# Side-chain swaps in a minibinder for a cation-binding protein

The surface this binder covers is a helical patch on a cation-binding protein from Alphaproteobacteria, where methionines and aromatic rings lie among charged and polar side chains. All structures and effects on binding here come from computation, not experiment.

Target: MLIYLQLRNCPITKIEWWLLMQSTEANRFSLNYRNGLPQDLLQLCAKYPRETWDKHPNLGERVQFWLSRHDMFREMIVMLEDCCQKLSNNLIDAEEFSQWFIPRLSFLLNHLDLHHKVEELHLFPIFAAAETKLIDGFSILETDHQSIHLFADNLKTELQALFELKNKPRDEVKRAGENSTMKFATLSKGLVSHLNDEEDLIVPIVLYHSEESLGLI

Starting binder: MSSLESYEKELKWMYNFMAKYMPPDLRKELRKIYEEAIRLLREHAKSDEDFEKIYNKYMPAFIAL

Computed backbone of the complex, before any changes:
């Protein structure tokens, strides 16, 4: 986050504001601290409870594909969490863990990067223009993308260290594995929360306006 | 397990996994990408560097669907 602020038209005062915004007042928007979107952003969601989505005539093929991509991410998260549990319970060793986990984590994170780019460049502008009262929600979601990217890069660094633990002491390998599984648990919790909030913001917009009215078909 | 077998196993896993989440027309495109990657691995890869080059060429295509 700070590197991007420094590189993107950020005077020194903007960096100082970012550090100050990590205060408790900003916490209601932060992925690691919020419990759902702020209530003022959920009024349209309240008209379209999740259990009614499947039956709504405006749930078109584009939003159904977008939702299925989120379900793919959720399944990947569960499989990666199960692998972390096996390592923590000594059912697999660090080499087995690394050989299975790293390629699948890389697949998830690379797919998320593209998914987030498509959302920010092509989808969020459409939805924000259609419902300008909800524009702060899309700012929250874009901030989430940045937080997820930074945390994922840190996790990749930790996993490279674990993968390179050839001939290291067993206690060092165990601590590195435990650190990686704890970091993934934090990432997975944030990802699931983010996906839920995206859906709560976006799906009601599509149901209210239709895909054709939004220009998605 | 040989390097070829390892890369084929990972590509097959990714193909089968993604296919569950694809409508029929995208599933057809996914299969084309998978089959081409497997063909190139089997016919042209002679080293771990070749395997990795082919794998890295086709992984973005899987992700872009």
């Amino acid at each position: 986050m700070l590197i991007y602020l420094q590189l993107r038209n950020c005077p020194i005062t903007k960096i100082e504001w970012w550090l100050l915004m990590q205060s408790t007042e900003a916490n209601r928007f932060s992925l690691n601290y919020r419990n759902g979107l702020p209530q003022d952003l959920l009024q349209l969601c309240a008209k379209y409870p999740r259990e009614t989505w499947d039956k709504h005539p405006n749930l078109g093929e584009r939003v159904q594909f977008w939702l299925s991509r989120h379900d793919m991410f959720r399944e990947m998260i569960v499989m990666l969490e199960d692998c972390c549990q096996k390592l923590s319970n000594n059912l697999i060793d660090a080499e087995e863990f690394s050989q299975w986990f790293i390629p699948r984590l890389s697949f998830l994170l690379n797919h998320l990067d593209l998914h987030h780019k498509v959302e920010e460049l092509h989808l969020f502008p459409i939805f924000a223009a259609a419902e300008t009262k909800l524009i702060d929600g899309f700012s929250i979601l874009e901030t989430d993308h940045q937080s997820i990217h930074l945390f994922a890069d840190n996790l990749k660094t930790e996993l490279q260290a674990l993968f390179e633990l050839k001939n290291k002491p067993r206690d060092e390998v165990k601590r590195a594995g435990e650190n990686s599984t704890m970091k993934f648990a934090t990432l997975s919790k944030g990802l699931v929360s983010h996906l839920n909030d995206e859906e709560d913001l976006i799906v009601p917009i599509v149901l209210y306006h239709s895909e054709e009215s939004l220009g998605l078909i | 397990m040989s390097s070829l077998e390892s890369y084929e196993k990972e590509l097959k896993w990714m193909y089968n996994f993604m296919a569950k989440y694809m409508p029929p027309d995208l599933r057809k495109e996914l299969r084309k990408i998978y089959e081409e990657a497997i063909r190139l691995l089997r016919e042209h890869a002679k080293s771990d560097e070749d395997f990795e080059k082919i794998y890295n060429k086709y992984m973005p295509a899987f992700i872009a669907l």

Each round alters the parent sequence, the best design so far, and is judged against it.

## Round 1: P23D

Is P23D better, worse or a tie? Far worse, by prediction. The binder's Pro23, in the loop after helix 1, rests against the target's Phe65. With aspartate there, no reliable pose emerges. Proline may both brace the loop and give that ring a nonpolar partner.

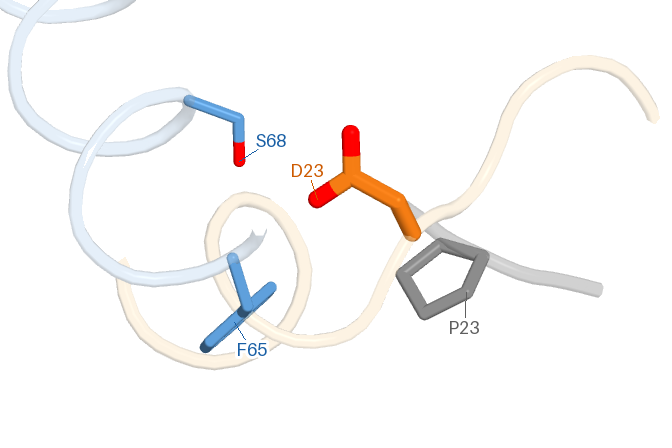
P23D overlaid on the parent's pose near the target's Phe65 and Ser68, with the old side chain gray, the new orange and target residues blue. Dashes in these pictures mark polar contacts in a single prediction; only those that persist from model to model count as bonds in the text.

## Round 2: F17P/K20R

What does F17P/K20R mean for binding? Predicted binding is greatly reduced. In the parent's helix 1, Phe17 lies across the target's Met72, Glu75, Met76, Met79 and Phe107, while Lys20 forms a salt bridge with Glu75. The variant cannot be placed reliably. A helix-breaking proline is the likelier culprit, though neither swap is tried alone.

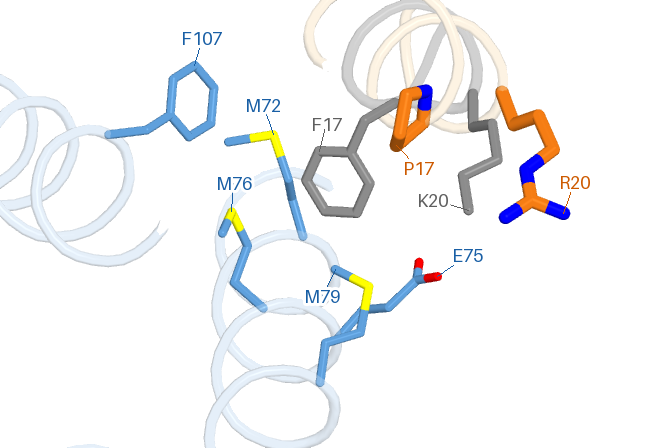
F17P/K20R overlaid on the parent's pose near the target's Met72, Glu75, Met76, Met79 and Phe107.

## Round 3: E10L

What is the effect of E10L? The predicted effect is positive. Position 10 in the binder's helix 1 trades a salt bridge with the target's Arg104 for contact with Pro103. The binder's Trp13 also gains Phe107 and loses Met76, and its Met18 reaches His111. Nonpolar contact seems worth more here than the charge pair. E10L joins the parent sequence.

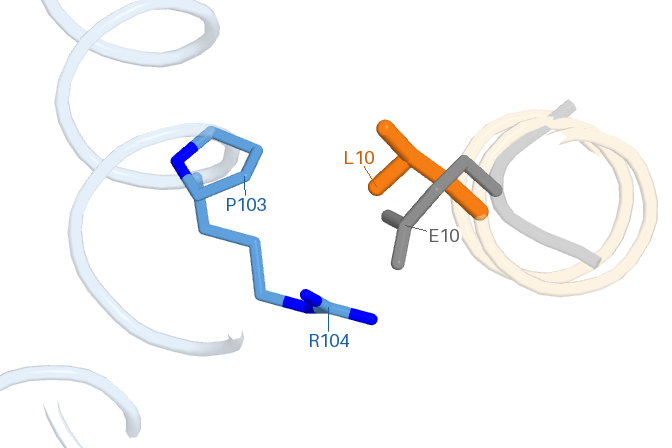
E10L beside the target's Pro103 and Arg104.

## Round 4: M14I/F17Y

How does M14I/F17Y compare? It is predicted to be better. In the binder's helix 1, Ile14 keeps methionine's contact with the target's Phe107, while Tyr17 retains Glu75 and Met79 but releases Met72 and Met76. Its neighbors take these up: Met18 meets Met72, and Trp13 returns to Met76, leaving Phe107. The binder's Tyr21 adds a backbone hydrogen bond to Ser68. Both swaps carry forward and share the credit.

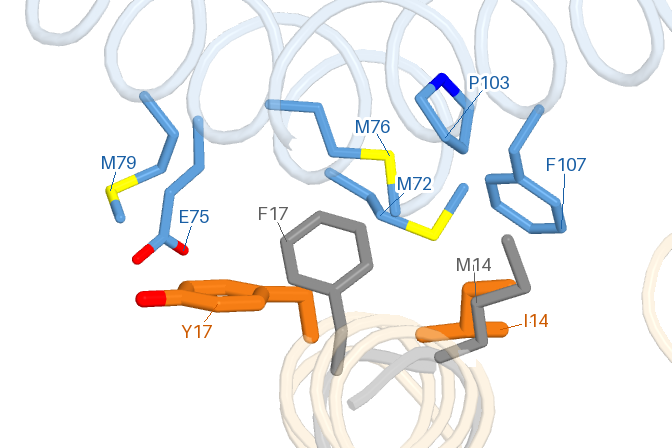
M14I/F17Y near the target's Met72, Glu75, Met76, Met79 and Phe107.

## Round 5: P23V

What happens to binding with P23V? It falls sharply in the model. Valine replaces the loop proline that touches the target's Phe65, and no dependable pose results. Since a nonpolar replacement fares poorly too, proline's particular shape and rigidity probably matter.

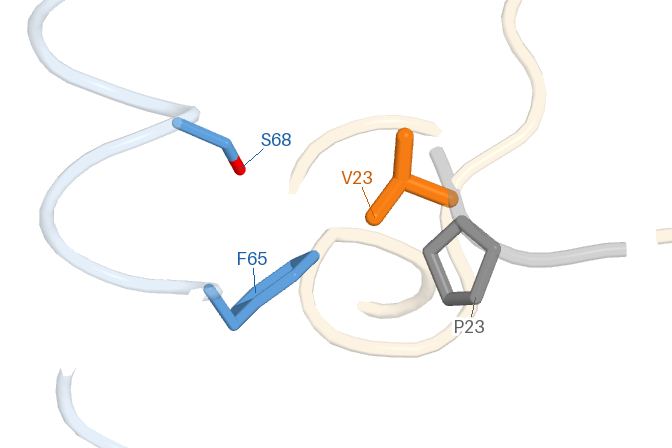
P23V overlaid on the parent's pose near the target's Phe65 and Ser68.

## Round 6: K9E/I63Q

Which way does K9E/I63Q move binding? The computed effect is negative. Binder position 9, in helix 1, only grazes the target's Arg104 with either charge. In helix 3, Ile63 nestles against Phe107, Asn110, His111 and Leu114, whereas Gln63 leaves Phe107 and merely brushes the rest. The target's Arg69 switches its backbone hydrogen bond from the binder's Leu65 to Tyr21. Lost nonpolar packing is a plausible cause, though the swaps are not separated.

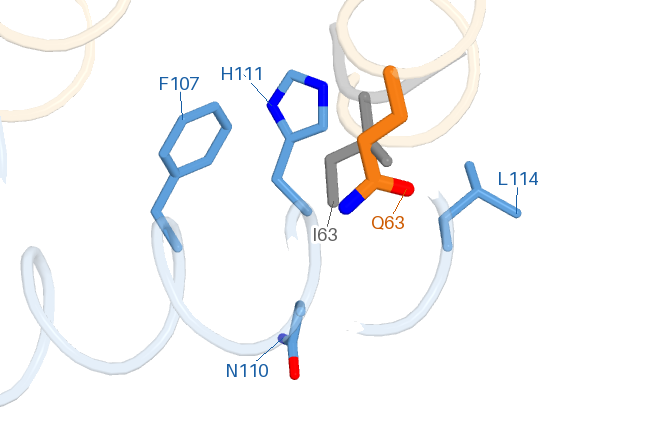
I63Q near the target's Phe107, Asn110, His111 and Leu114.

## Round 7: L10I/L65I

Does L10I/L65I come out better or worse? Far worse, the model predicts. The parent's Leu10 now touches the target's Pro103 and Arg104, but Ile10 keeps only Pro103. At the binder's tail, Ile65 loses the backbone hydrogen bond to Arg69. Although the binder's Tyr17 gains Met72 and Met76, its Pro23 and Leu26 leave Phe65. Branching near the backbone may fit poorly at either swapped position.

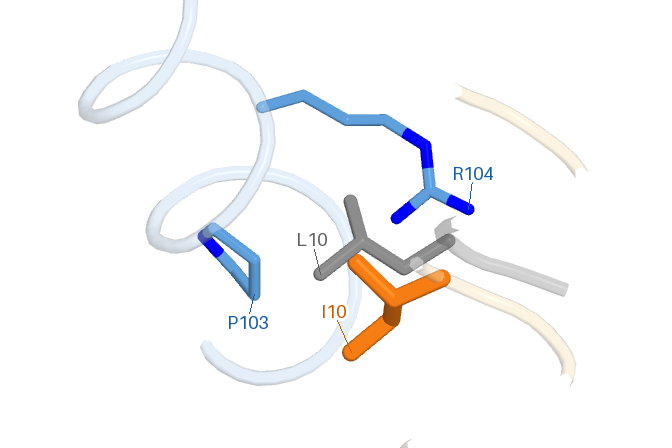
L10I beside the target's Pro103 and Arg104.

## Round 8: Y21N/A64Y

What follows for binding from Y21N/A64Y? A large predicted reduction. The parent's Tyr21, late in helix 1, spans the target's Ser68, Asp71, Met72 and Glu75, hydrogen-bonding to Glu75. Its Ala64, in helix 3, just skims Leu114. The variant has no trustworthy pose. Asparagine lacks tyrosine's broad ring, but added bulk at 64 could also contribute.

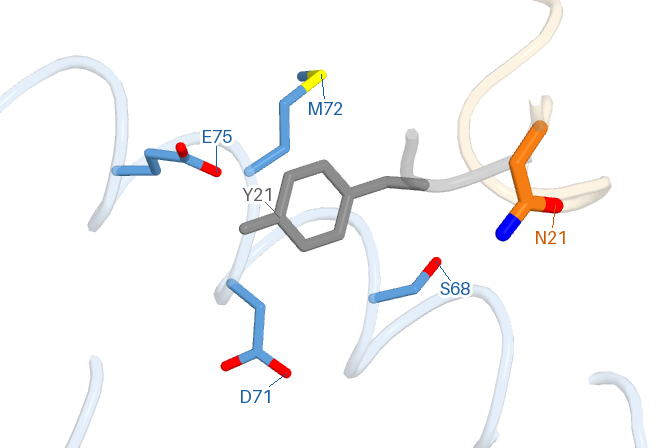
Y21N overlaid on the parent's pose near the target's Ser68, Asp71, Met72 and Glu75.

## Round 9: L10Q

What effect does L10Q have? A strongly negative one is predicted. Where the binder's Leu10 leans on the target's Pro103 and Arg104, glutamine finds no lasting partner. The pose shifts, with the binder's Tyr21 losing Ser68 and its Ile63 losing Asn110. This lone swap supports the inference that position 10 needs a nonpolar side chain.

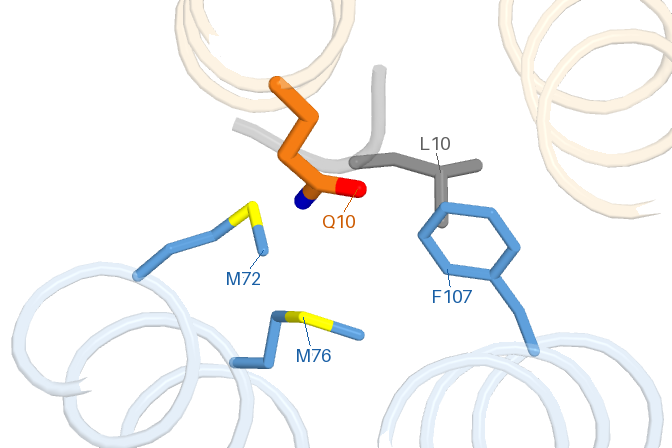
L10Q, with the old binder overlaid on the new pose, and the target's Met72, Met76 and Phe107.

## Round 10: I63L/L65A

Where does I63L/L65A stand against the parent sequence? It is computed to be far worse. The binder's Leu63 keeps the target's Phe107, Asn110 and His111 but loses Leu114. Ala65 preserves the backbone hydrogen bond to Arg69, and the binder's Phe62 gains Phe107. Such modest changes do not readily explain so large a drop.

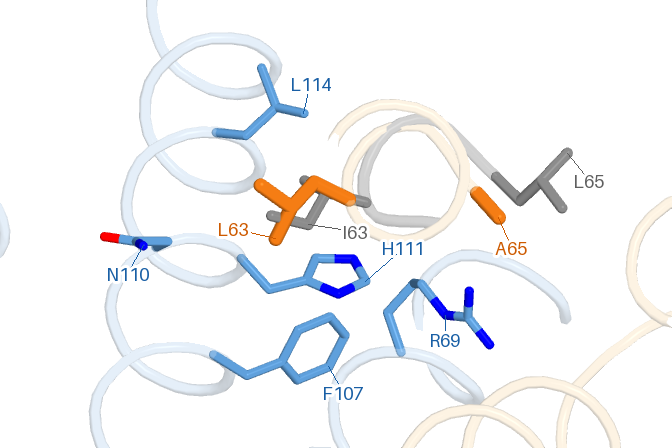
I63L/L65A near the target's Arg69, Phe107, Asn110, His111 and Leu114.

## Round 11: L10W/L26A

How does binding respond to L10W/L26A? Reduced binding is predicted. The binder's Trp10 maintains leucine's contacts with the target's Pro103 and Arg104, but Ala26, in helix 2, no longer reaches Phe65. The binder's Tyr17 gains hydrogen bonds to the backbone of Met72 and Met76, while its Tyr21 stops packing against Ser68. Uncovering Phe65 may be costly, though tryptophan's bulk cannot be ruled out.

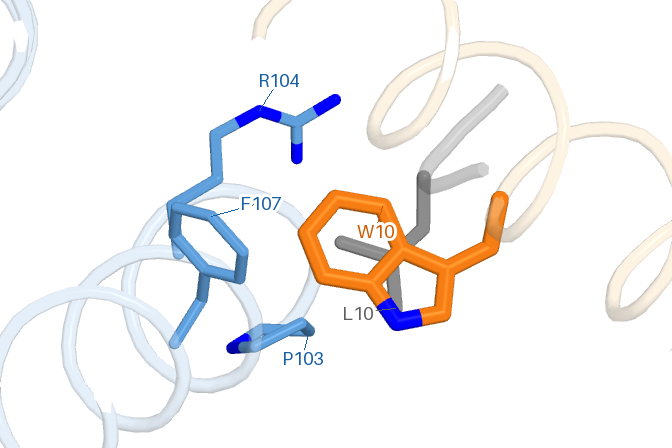
L10W near the target's Pro103, Arg104 and Phe107.

## Round 12: W13Y

What does W13Y do? Its modelled effect is strongly negative. The parent's Trp13, in helix 1, contacts the target's Met76, Trp100 and Arg104. Tyrosine yields no convincing pose, perhaps because its smaller ring cannot span that surface.

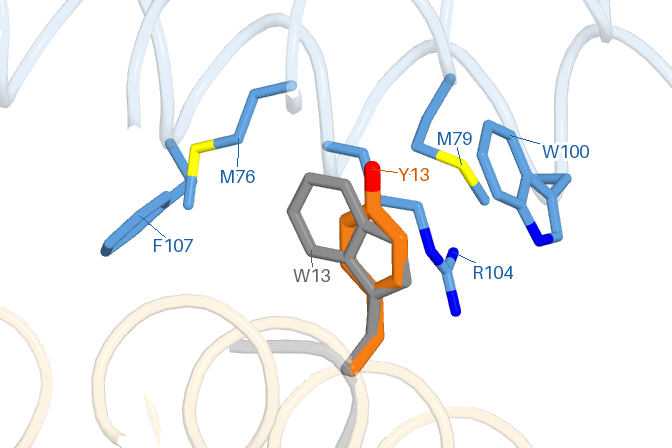
W13Y overlaid on the parent's pose near the target's Met76, Met79, Trp100, Arg104 and Phe107.

## Round 13: Y21R

Is Y21R a gain, a loss or a tie? A large predicted loss. Arginine at binder position 21 could in principle pair with the target's Asp71 or Glu75, yet the pose becomes uncertain. Charge seems a poor substitute for a ring that covers Met72 while hydrogen-bonding to Glu75.

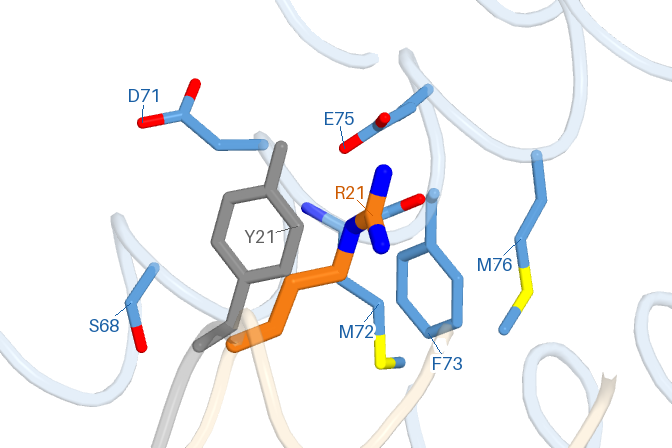
Y21R overlaid on the parent's pose near the target's Ser68, Asp71, Met72 and Glu75.

## Round 14: I14V

What becomes of binding with I14V? Predicted binding drops steeply. The binder's Val14, one carbon smaller than isoleucine, still touches the target's Phe107. The fit may be looser, but the contacts do not account for the result.

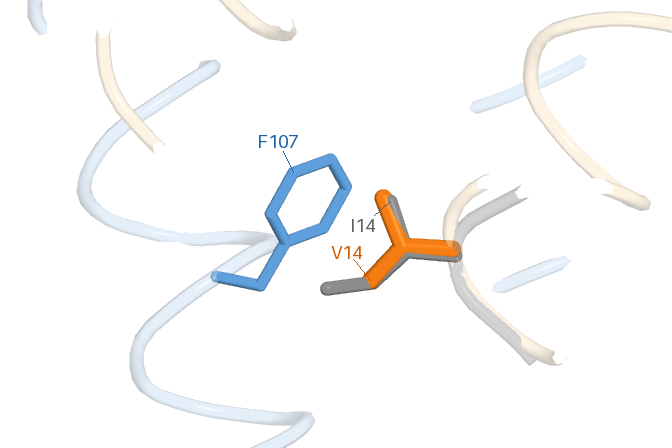
I14V beside the target's Phe107.

## Round 15: Y55W

What is the impact of Y55W? Negative, according to the prediction. In the binder's helix 3, Tyr55 lightly touches the target's Pro103 and Phe107. Tryptophan grazes only Phe107, which the binder's Phe62 now contacts too. The larger ring adds no close packing of its own, and the cause of the decline is unclear.

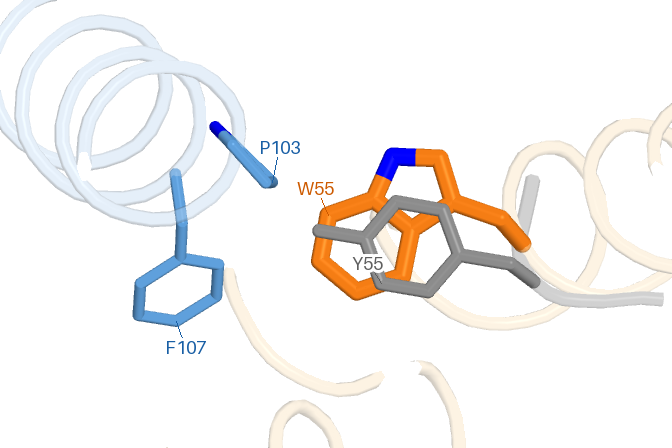
Y55W near the target's Pro103 and Phe107.

## Round 16: M59E

Is M59E better or worse? Better, by prediction. In the binder's helix 3, Glu59 keeps methionine's contact with the target's Phe107 and adds a hydrogen bond to Asn110. The binder's Phe62 also meets Phe107, but poorer variants share that contact, so the hydrogen bond is the likelier explanation. M59E joins the parent sequence.

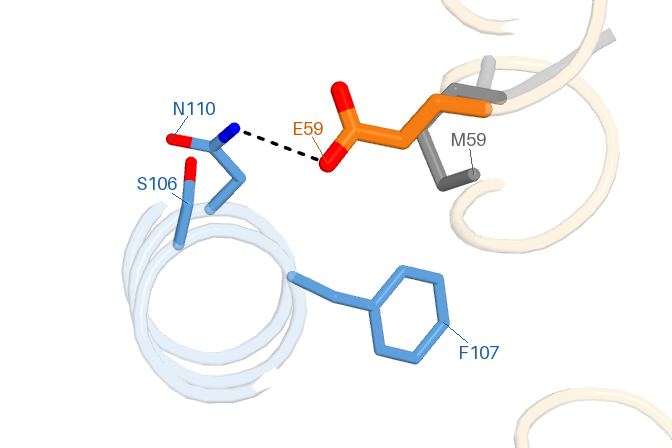
M59E near the target's Ser106, Phe107 and Asn110.

## What this target wants

The best design carries E10L/M14I/F17Y/M59E and is predicted to bind far better than the starting binder, with a confidently modelled interface.

Final binder: MSSLESYEKLLKWIYNYMAKYMPPDLRKELRKIYEEAIRLLREHAKSDEDFEKIYNKYEPAFIAL

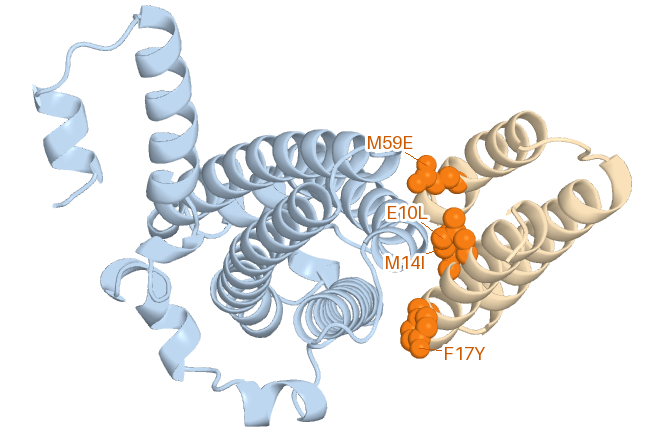
The whole final complex, with the target pale blue, the binder pale orange and side chains that differ from the start as orange spheres.

The predictions favor a largely nonpolar face on the binder's helix 1: leucine at 10 against the target's Pro103 and Arg104, tryptophan at 13 beside Met76 and Met79, isoleucine at 14 on Phe107, and tyrosines at 17 and 21 around Glu75. The binder's Pro23 and Leu26 cover the target's Phe65. In helix 3, the favored residues are glutamate at 59, reaching the target's Asn110, and isoleucine at 63, spanning Phe107 to Leu114.

The predictions argue against polar residues at binder position 10, smaller side chains at 13 and 14, tryptophan at 55, and replacing Tyr21 or Pro23. Evidence at 17, 26, 63 and 65 comes only from paired swaps and is less certain. Overall, the models favor closely fitted packing, with polar groups placed where they add a hydrogen bond without giving up that fit.